# Fitting a helical minibinder to a mixed polar and nonpolar surface

How should a binder cover a few nonpolar side chains when they are scattered among histidines, acids and exposed backbone? Burying the first is usually favorable, but stripping water from the rest carries a cost. This was the problem facing a 90-residue minibinder on bacterial 6-carboxy-5,6,7,8-tetrahydropterin synthase. All structures and binding changes here came from computation, and none was measured.

Target sequence: MPKMRIYKEFKFDSAHWLPNVPPTHKCSNMHGHTYIIEIHVEDELDPAFGWVLDYNDLRKTVEPLVDQLDHKVLNEIAGLENPTAEHIALWFWNKIKPELPQLAQVVVKENPTNVCIYSGE

Starting binder: HSEREREAFIYLMRTLLDAGEYDRAYEVGKDYLRRNENLSEEEVNLLFNVAMGYRAEGDKKKYDEAFDAFILQAHRLEEQQELEAYRRNQ

Structure prediction before any mutation:
Amino acid sequence: MPKMRIYKEFKFDSAHWLPNVPPTHKCSNMHGHTYIIEIHVEDELDPAFGWVLDYNDLRKTVEPLVDQLDHKVLNEIAGLENPTAEHIALWFWNKIKPELPQLAQVVVKENPTNVCIYSGE
Amino acid sequence: HSEREREAFIYLMRTLLDAGEYDRAYEVGKDYLRRNENLSEEEVNLLFNVAMGYRAEGDKKKYDEAFDAFILQAHRLEEQQELEAYRRNQ
């Protein structure tokens, strides 16, 4: 059976600040993004259904995690005290992988040009 | 005169926020946004502080509304900064 990759896109709005700058630095001010993430799963096709995974099962696993970040200050969330795109990617990976062993990649876009990709290494 | 208007907005917003007058700060911010499309980082942070005021009061509806306004303006600021950086590299 051939391996194929599918993904689903999710969005959330979050605020954060840079934890290591001096309090008088402009970058100590709150930043905000509409984050776009991609959750990629990869596996051989299921011989009965002909898919990698039901997109609804992907949504059900990931959507509650997205809800934990949406309209939140990320720095206040356990594990995201330094909320770089890389740490957000790791946060999603570590929470999704146990539920979906087929997880192959997490993409975090803090804007259209600043993109982090993590593949589980 | 754009600079004078910005200075007055910032001063008024800080005064209202320090006094805990979040409804008034929110209305002043909305009025400013009708006239001004490109906010500075400082102005965007004042919108965030309105949202935090509503969160502290437990007003989820106003928090969500003010947070959305902050996110929209933060996104616009980031887009403008990216465009300016691109132009400088031409």

The binder met the target with its third and fourth helices. Each design was made from, and compared with, the best one so far, called the template.

Design 1. Binder Asp64, which rested against target His71 from helix 4, was changed to Gln. The result was a large predicted loss. The binder could no longer be placed reliably, and the single original contact did not explain so strong an effect.

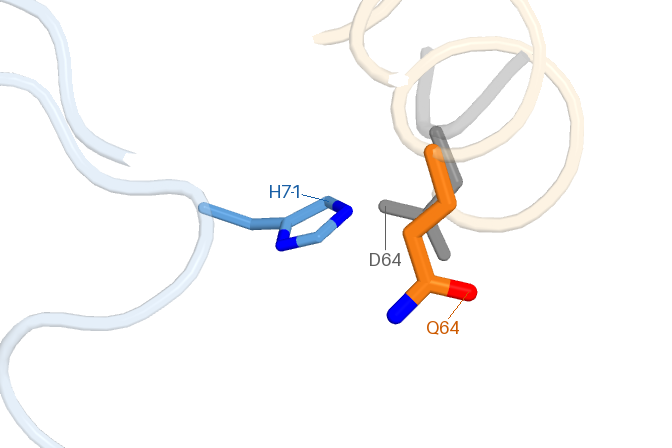
Asp64 to Gln beside target His71, with the old side chain gray, the new one orange and target residues blue. These views use one predicted model apiece and draw its polar contacts as dashes; the text counts only contacts that most of the models share.

Design 2. Phe67 to Ala removed a helix 4 ring that lay across target Asp13, Ser14, Ala15 and His71. This was predicted to be very damaging, and no dependable binding mode emerged. A methyl group probably left most of that broad surface uncovered.

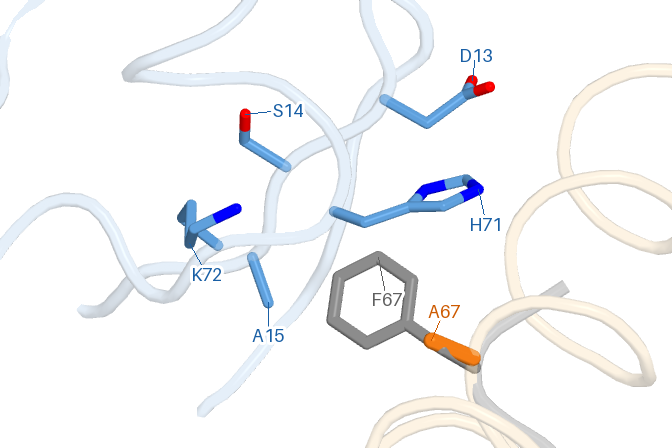
Phe67 to Ala, with target Asp13, Ser14, Ala15, His71 and Lys72.

Design 3. Glu41 to Asp came together with Asp64 to Arg. Glu41, on helix 3, had grazed target Lys26, Asn29 and His31, while Asp64 had touched His71. The pair outperformed the start in silico and became the template. Asp41 made no lasting contact, whereas Arg64 formed a salt bridge with target Asp70 and hydrogen-bonded to His71 while still lying against it. These contacts looked complementary, but neither substitution could be credited alone.

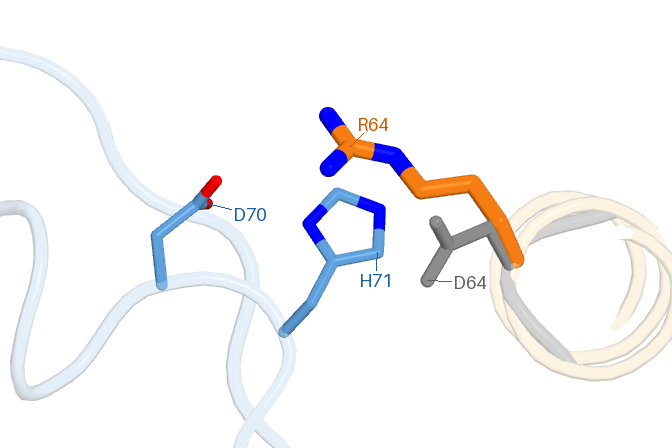
Asp64 to Arg, with target Asp70 and His71.

Design 4. Arg64 to Ser and Ile71 to Asn both altered helix 4, where the arginine had engaged target Asp70 and His71 and the isoleucine had covered Asp13 and Gly32. Together they were expected to reduce affinity sharply. No trustworthy complex was obtained, so lost reach at 64, lost nonpolar bulk at 71, or both could have been responsible.

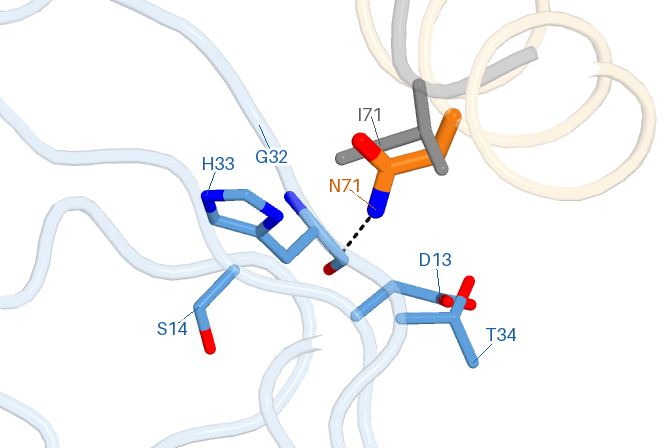
Binder Ile71 to Asn, with target Asp13, Ser14, Gly32, His33 and Thr34.

Design 5. On helix 3, Arg55 to Lys replaced the salt-bridge partner of target Glu76. The design underperformed the template in silico by a wide margin. Lysine still made the bridge, so the contacts did not account for the drop.

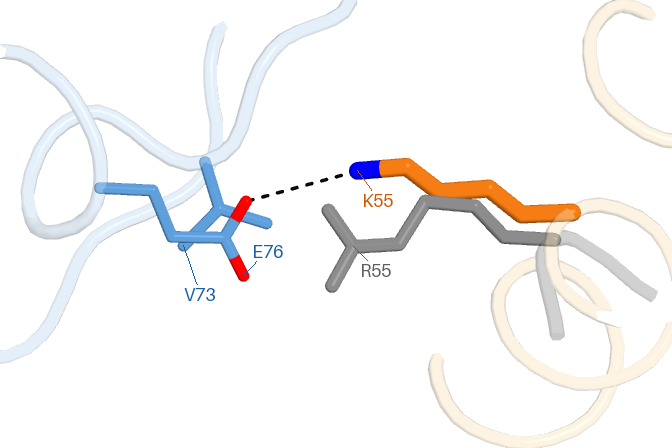
Arg55 to Lys, with target Val73 and Glu76.

Design 6. Phe67 to Leu put a branched side chain where the ring had spanned target Asp13 through Ala15 and His71. A large predicted loss followed, and the binder's placement became uncertain. Being hydrophobic was apparently not enough without the ring's size or flat shape.

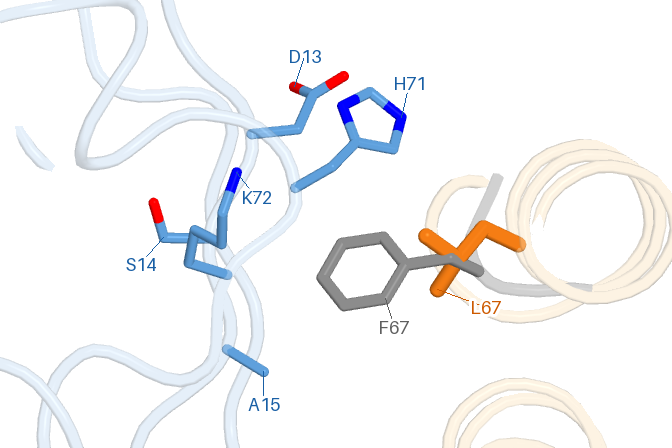
Phe67 to Leu, overlaid on the template's pose, with target Asp13, Ser14, Ala15, His71 and Lys72.

Design 7. Ala74 to Ser added a hydroxyl where helix 4 sat against target Gly32. This was predicted to be advantageous and was carried forward. Serine touched the same glycine, with no new contact to explain the gain. Glycine leaves its backbone accessible, which may have suited a small polar neighbor.

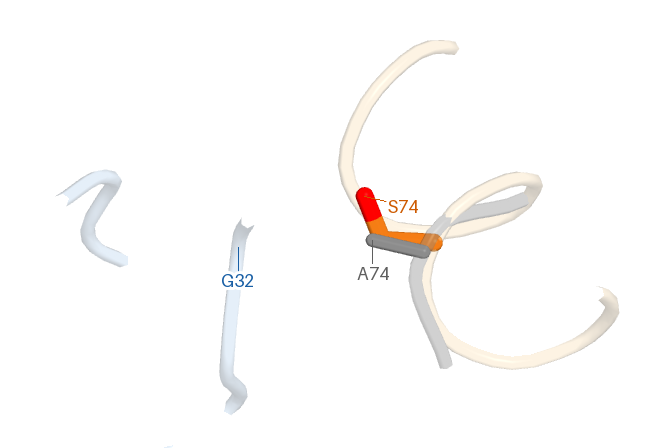
Ala74 to Ser, with target Gly32.

Design 8. Phe48 to Asp exchanged the helix 3 ring covering target Ala15, Met30 and Val73 for a carboxylate. The predicted loss was severe. Asp48 reached only Met30, and the binder shifted. Its Met52 and Ile71 picked up target Met30, Ile71 traded Asp13 for Ala15, and its Phe70 left His31 and Gly32. A short, charged group was probably a poor cover for this nonpolar patch.

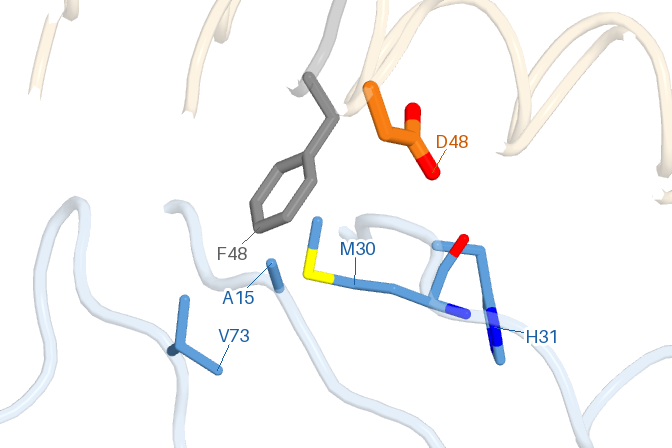
Phe48 to Asp, with target Ala15, Met30, His31 and Val73.

Design 9. Arg55 to Tyr was combined with Phe67 to Ile. The arginine had paired with target Glu76, and in this template the ring touched Lys72 as well as Asp13 through Ala15 and His71. The combination was predicted to be highly damaging and gave no convincing bound arrangement. Earlier designs suggested that losing either residue might have been enough.

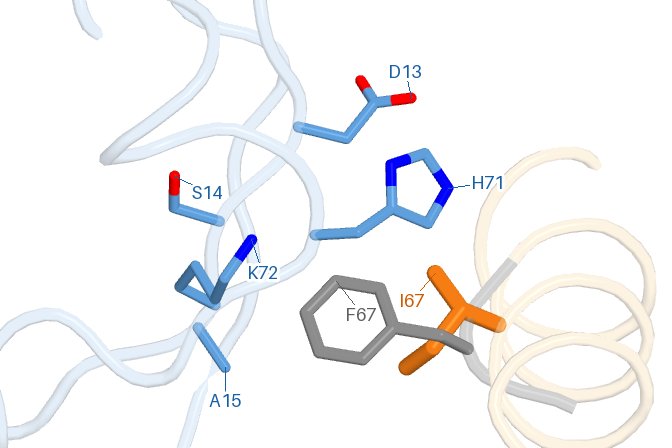
Phe67 to Ile, overlaid on the template's pose, with target Asp13, Ser14, Ala15, His71 and Lys72.

Design 10. His75 to Val replaced a helix 4 residue that leaned on target Thr34 and hydrogen-bonded to its side chain and backbone. The substitution was expected to enhance affinity, and it joined the template. Valine only brushed target Gly32, His33 and Thr34. Meanwhile binder Ile71 gained contact with target Ser14, and binder Glu78 came near the similarly charged Glu110. The smaller residue perhaps let the helix settle more closely, outweighing the lost hydrogen bonds.

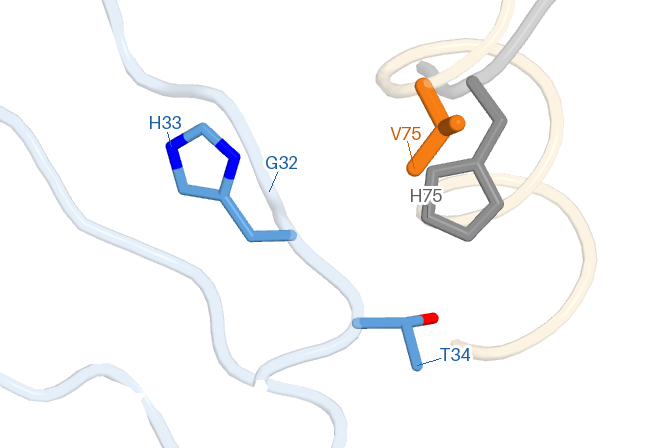
His75 to Val, with target Gly32, His33 and Thr34.

Design 11. Phe48 to Val placed a smaller hydrophobic residue where the ring had met target Ala15, Met30 and Val73. In silico, it underperformed badly. Valine held only Met30, and the binder moved. Its Asp41, Met52 and Leu72 found target Asn29, Met30 and Asp13, respectively, but its Phe70 lost Ala15, His31 and Gly32. The resemblance to design 8 suggested that size mattered at 48, whatever the polarity.

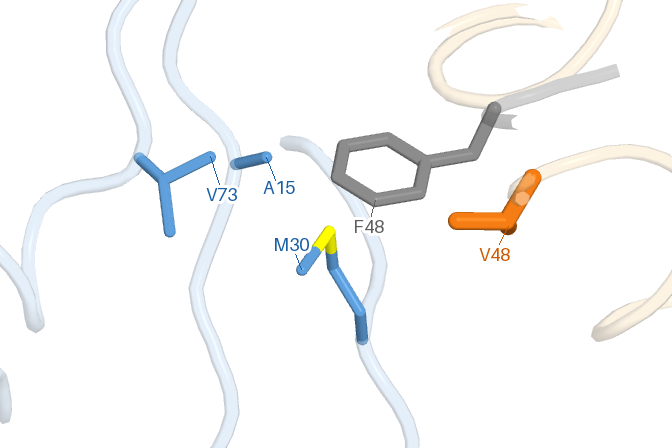
Phe48 to Val, with target Ala15, Met30 and Val73.

Design 12. Asp41 to Asn accompanied Ile71 to Ser. Asp41 had skimmed target Asn29, while Ile71 had nestled among Asp13, Ser14, Gly32 and His33. A large predicted loss resulted. Asn41 met target Lys26, Ser71 made a backbone-to-backbone hydrogen bond with Gly32, and new contacts appeared elsewhere with Met30, Pro112 and Thr113. Binder Phe70, however, again lost its partners. The additions probably could not replace central packing, although the two substitutions were not separated.

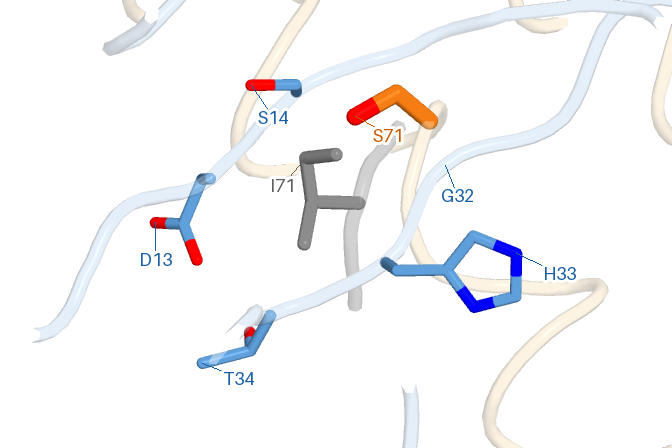
Binder Ile71 to Ser, with target Asp13, Ser14, Gly32, His33 and Thr34.

Design 13. Phe67 to Gln offered an amide to target Asp13, Ser14, Ala15 and His71 in place of the ring. It was expected to reduce affinity greatly, and no reliable complex was found. Although that surface was partly polar, it seemed to favor a broad, rigid face over a flexible hydrogen-bonding group.

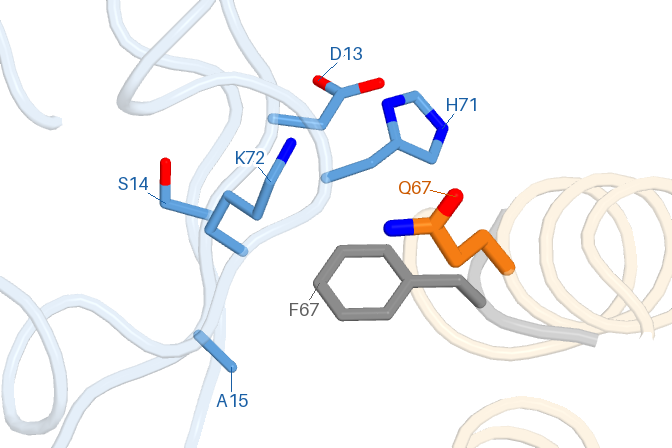
Phe67 to Gln, overlaid on the template's pose, with target Asp13, Ser14, Ala15, His71 and Lys72.

Design 14. Arg55 to Gln neutralized the residue paired with target Glu76. This was predicted to be damaging, though not drastically. Glutamine made no consistent target contact. The missing salt bridge may have contributed, but charge could not be the whole story, since lysine had kept the bridge and suffered a larger predicted loss.

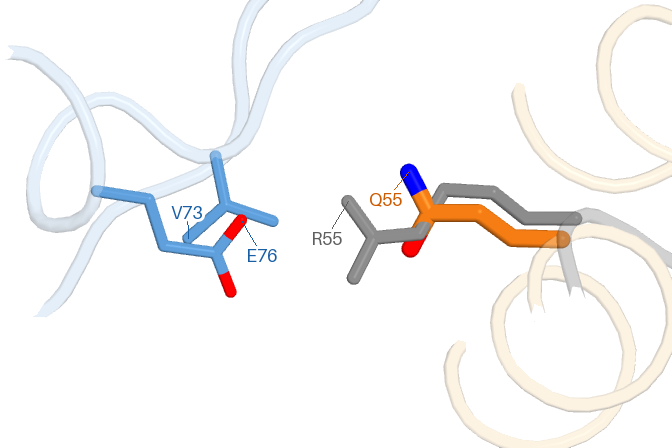
Arg55 to Gln, with target Val73 and Glu76.

Design 15. Met52 to Glu on helix 3 was paired with Glu78 to Val on helix 4. Met52 had touched target Val73, and Glu78 had hydrogen-bonded to Asn111 near Glu110. The design greatly underperformed in silico. Glu52 sat close to target Glu76 and Val78 had no stable partner, although binder Phe67 and Phe70 gained Lys72 and Met30, respectively. Charge repulsion, lost packing and the lost hydrogen bond were all plausible causes.

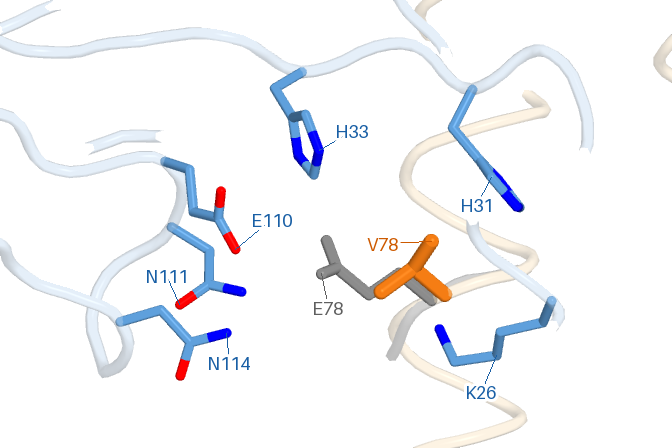
Glu78 to Val, with target Lys26, His31, His33, Glu110, Asn111 and Asn114.

Design 16. Arg64 to Asp restored the starting residue where arginine had bridged to target Asp70 and rested on His71. The reversal was predicted to be tolerated, with essentially no change, and the template kept arginine. Asp64 retained only the His71 contact. The salt bridge therefore seemed to add little in this background, another reason not to credit it for design 3.

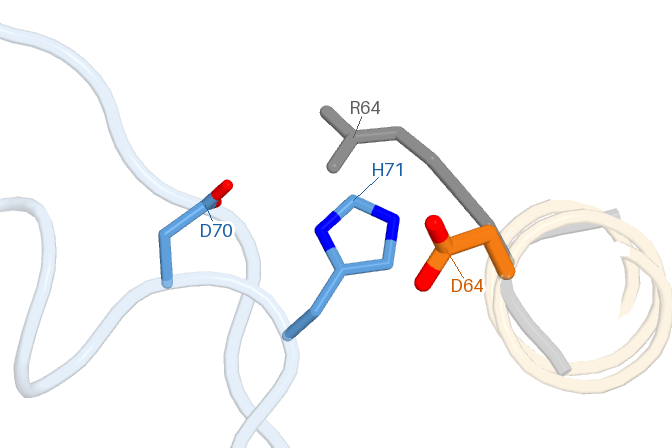
Arg64 to Asp, with target Asp70 and His71.

The best overall was design 10, which carried Glu41 to Asp, Asp64 to Arg, Ala74 to Ser and His75 to Val. It far outperformed the start in silico, and its interface was predicted with confidence.

Final binder: HSEREREAFIYLMRTLLDAGEYDRAYEVGKDYLRRNENLSDEEVNLLFNVAMGYRAEGDKKKYREAFDAFILQSVRLEEQQELEAYRRNQ

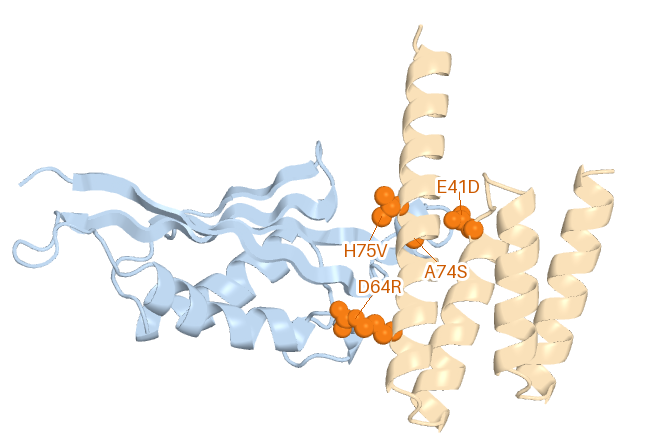
The whole final complex, with the target pale blue, the binder pale orange and side chains that differ from the start as orange spheres.

The predictions favored large nonpolar side chains at the center of the binder's interface: Phe48 over target Ala15, Met30 and Val73, and Phe67 across Asp13 through Ala15 and His71. Every smaller replacement brought a large predicted loss, even when hydrophobic. Binder Phe70 and Ile71 extended this core toward target Gly32, though Phe70 was never varied and Ile71 changed only alongside other substitutions.

Around that core, the predictions favored arginine specifically at 55, facing target Glu76, and valine over histidine at 75. They also favored serine at 74, which hydrogen-bonded to the target's Gly32 backbone in the final complex. Position 64 accepted Arg or Asp, but not Gln. On weaker evidence, Met52 and Glu78 were worth keeping against target Val73 and Asn111. The things to avoid were shrinking the aromatic residues, placing acids on the nonpolar patch or beside target Glu76, and trading central packing for hydrogen bonds at the rim.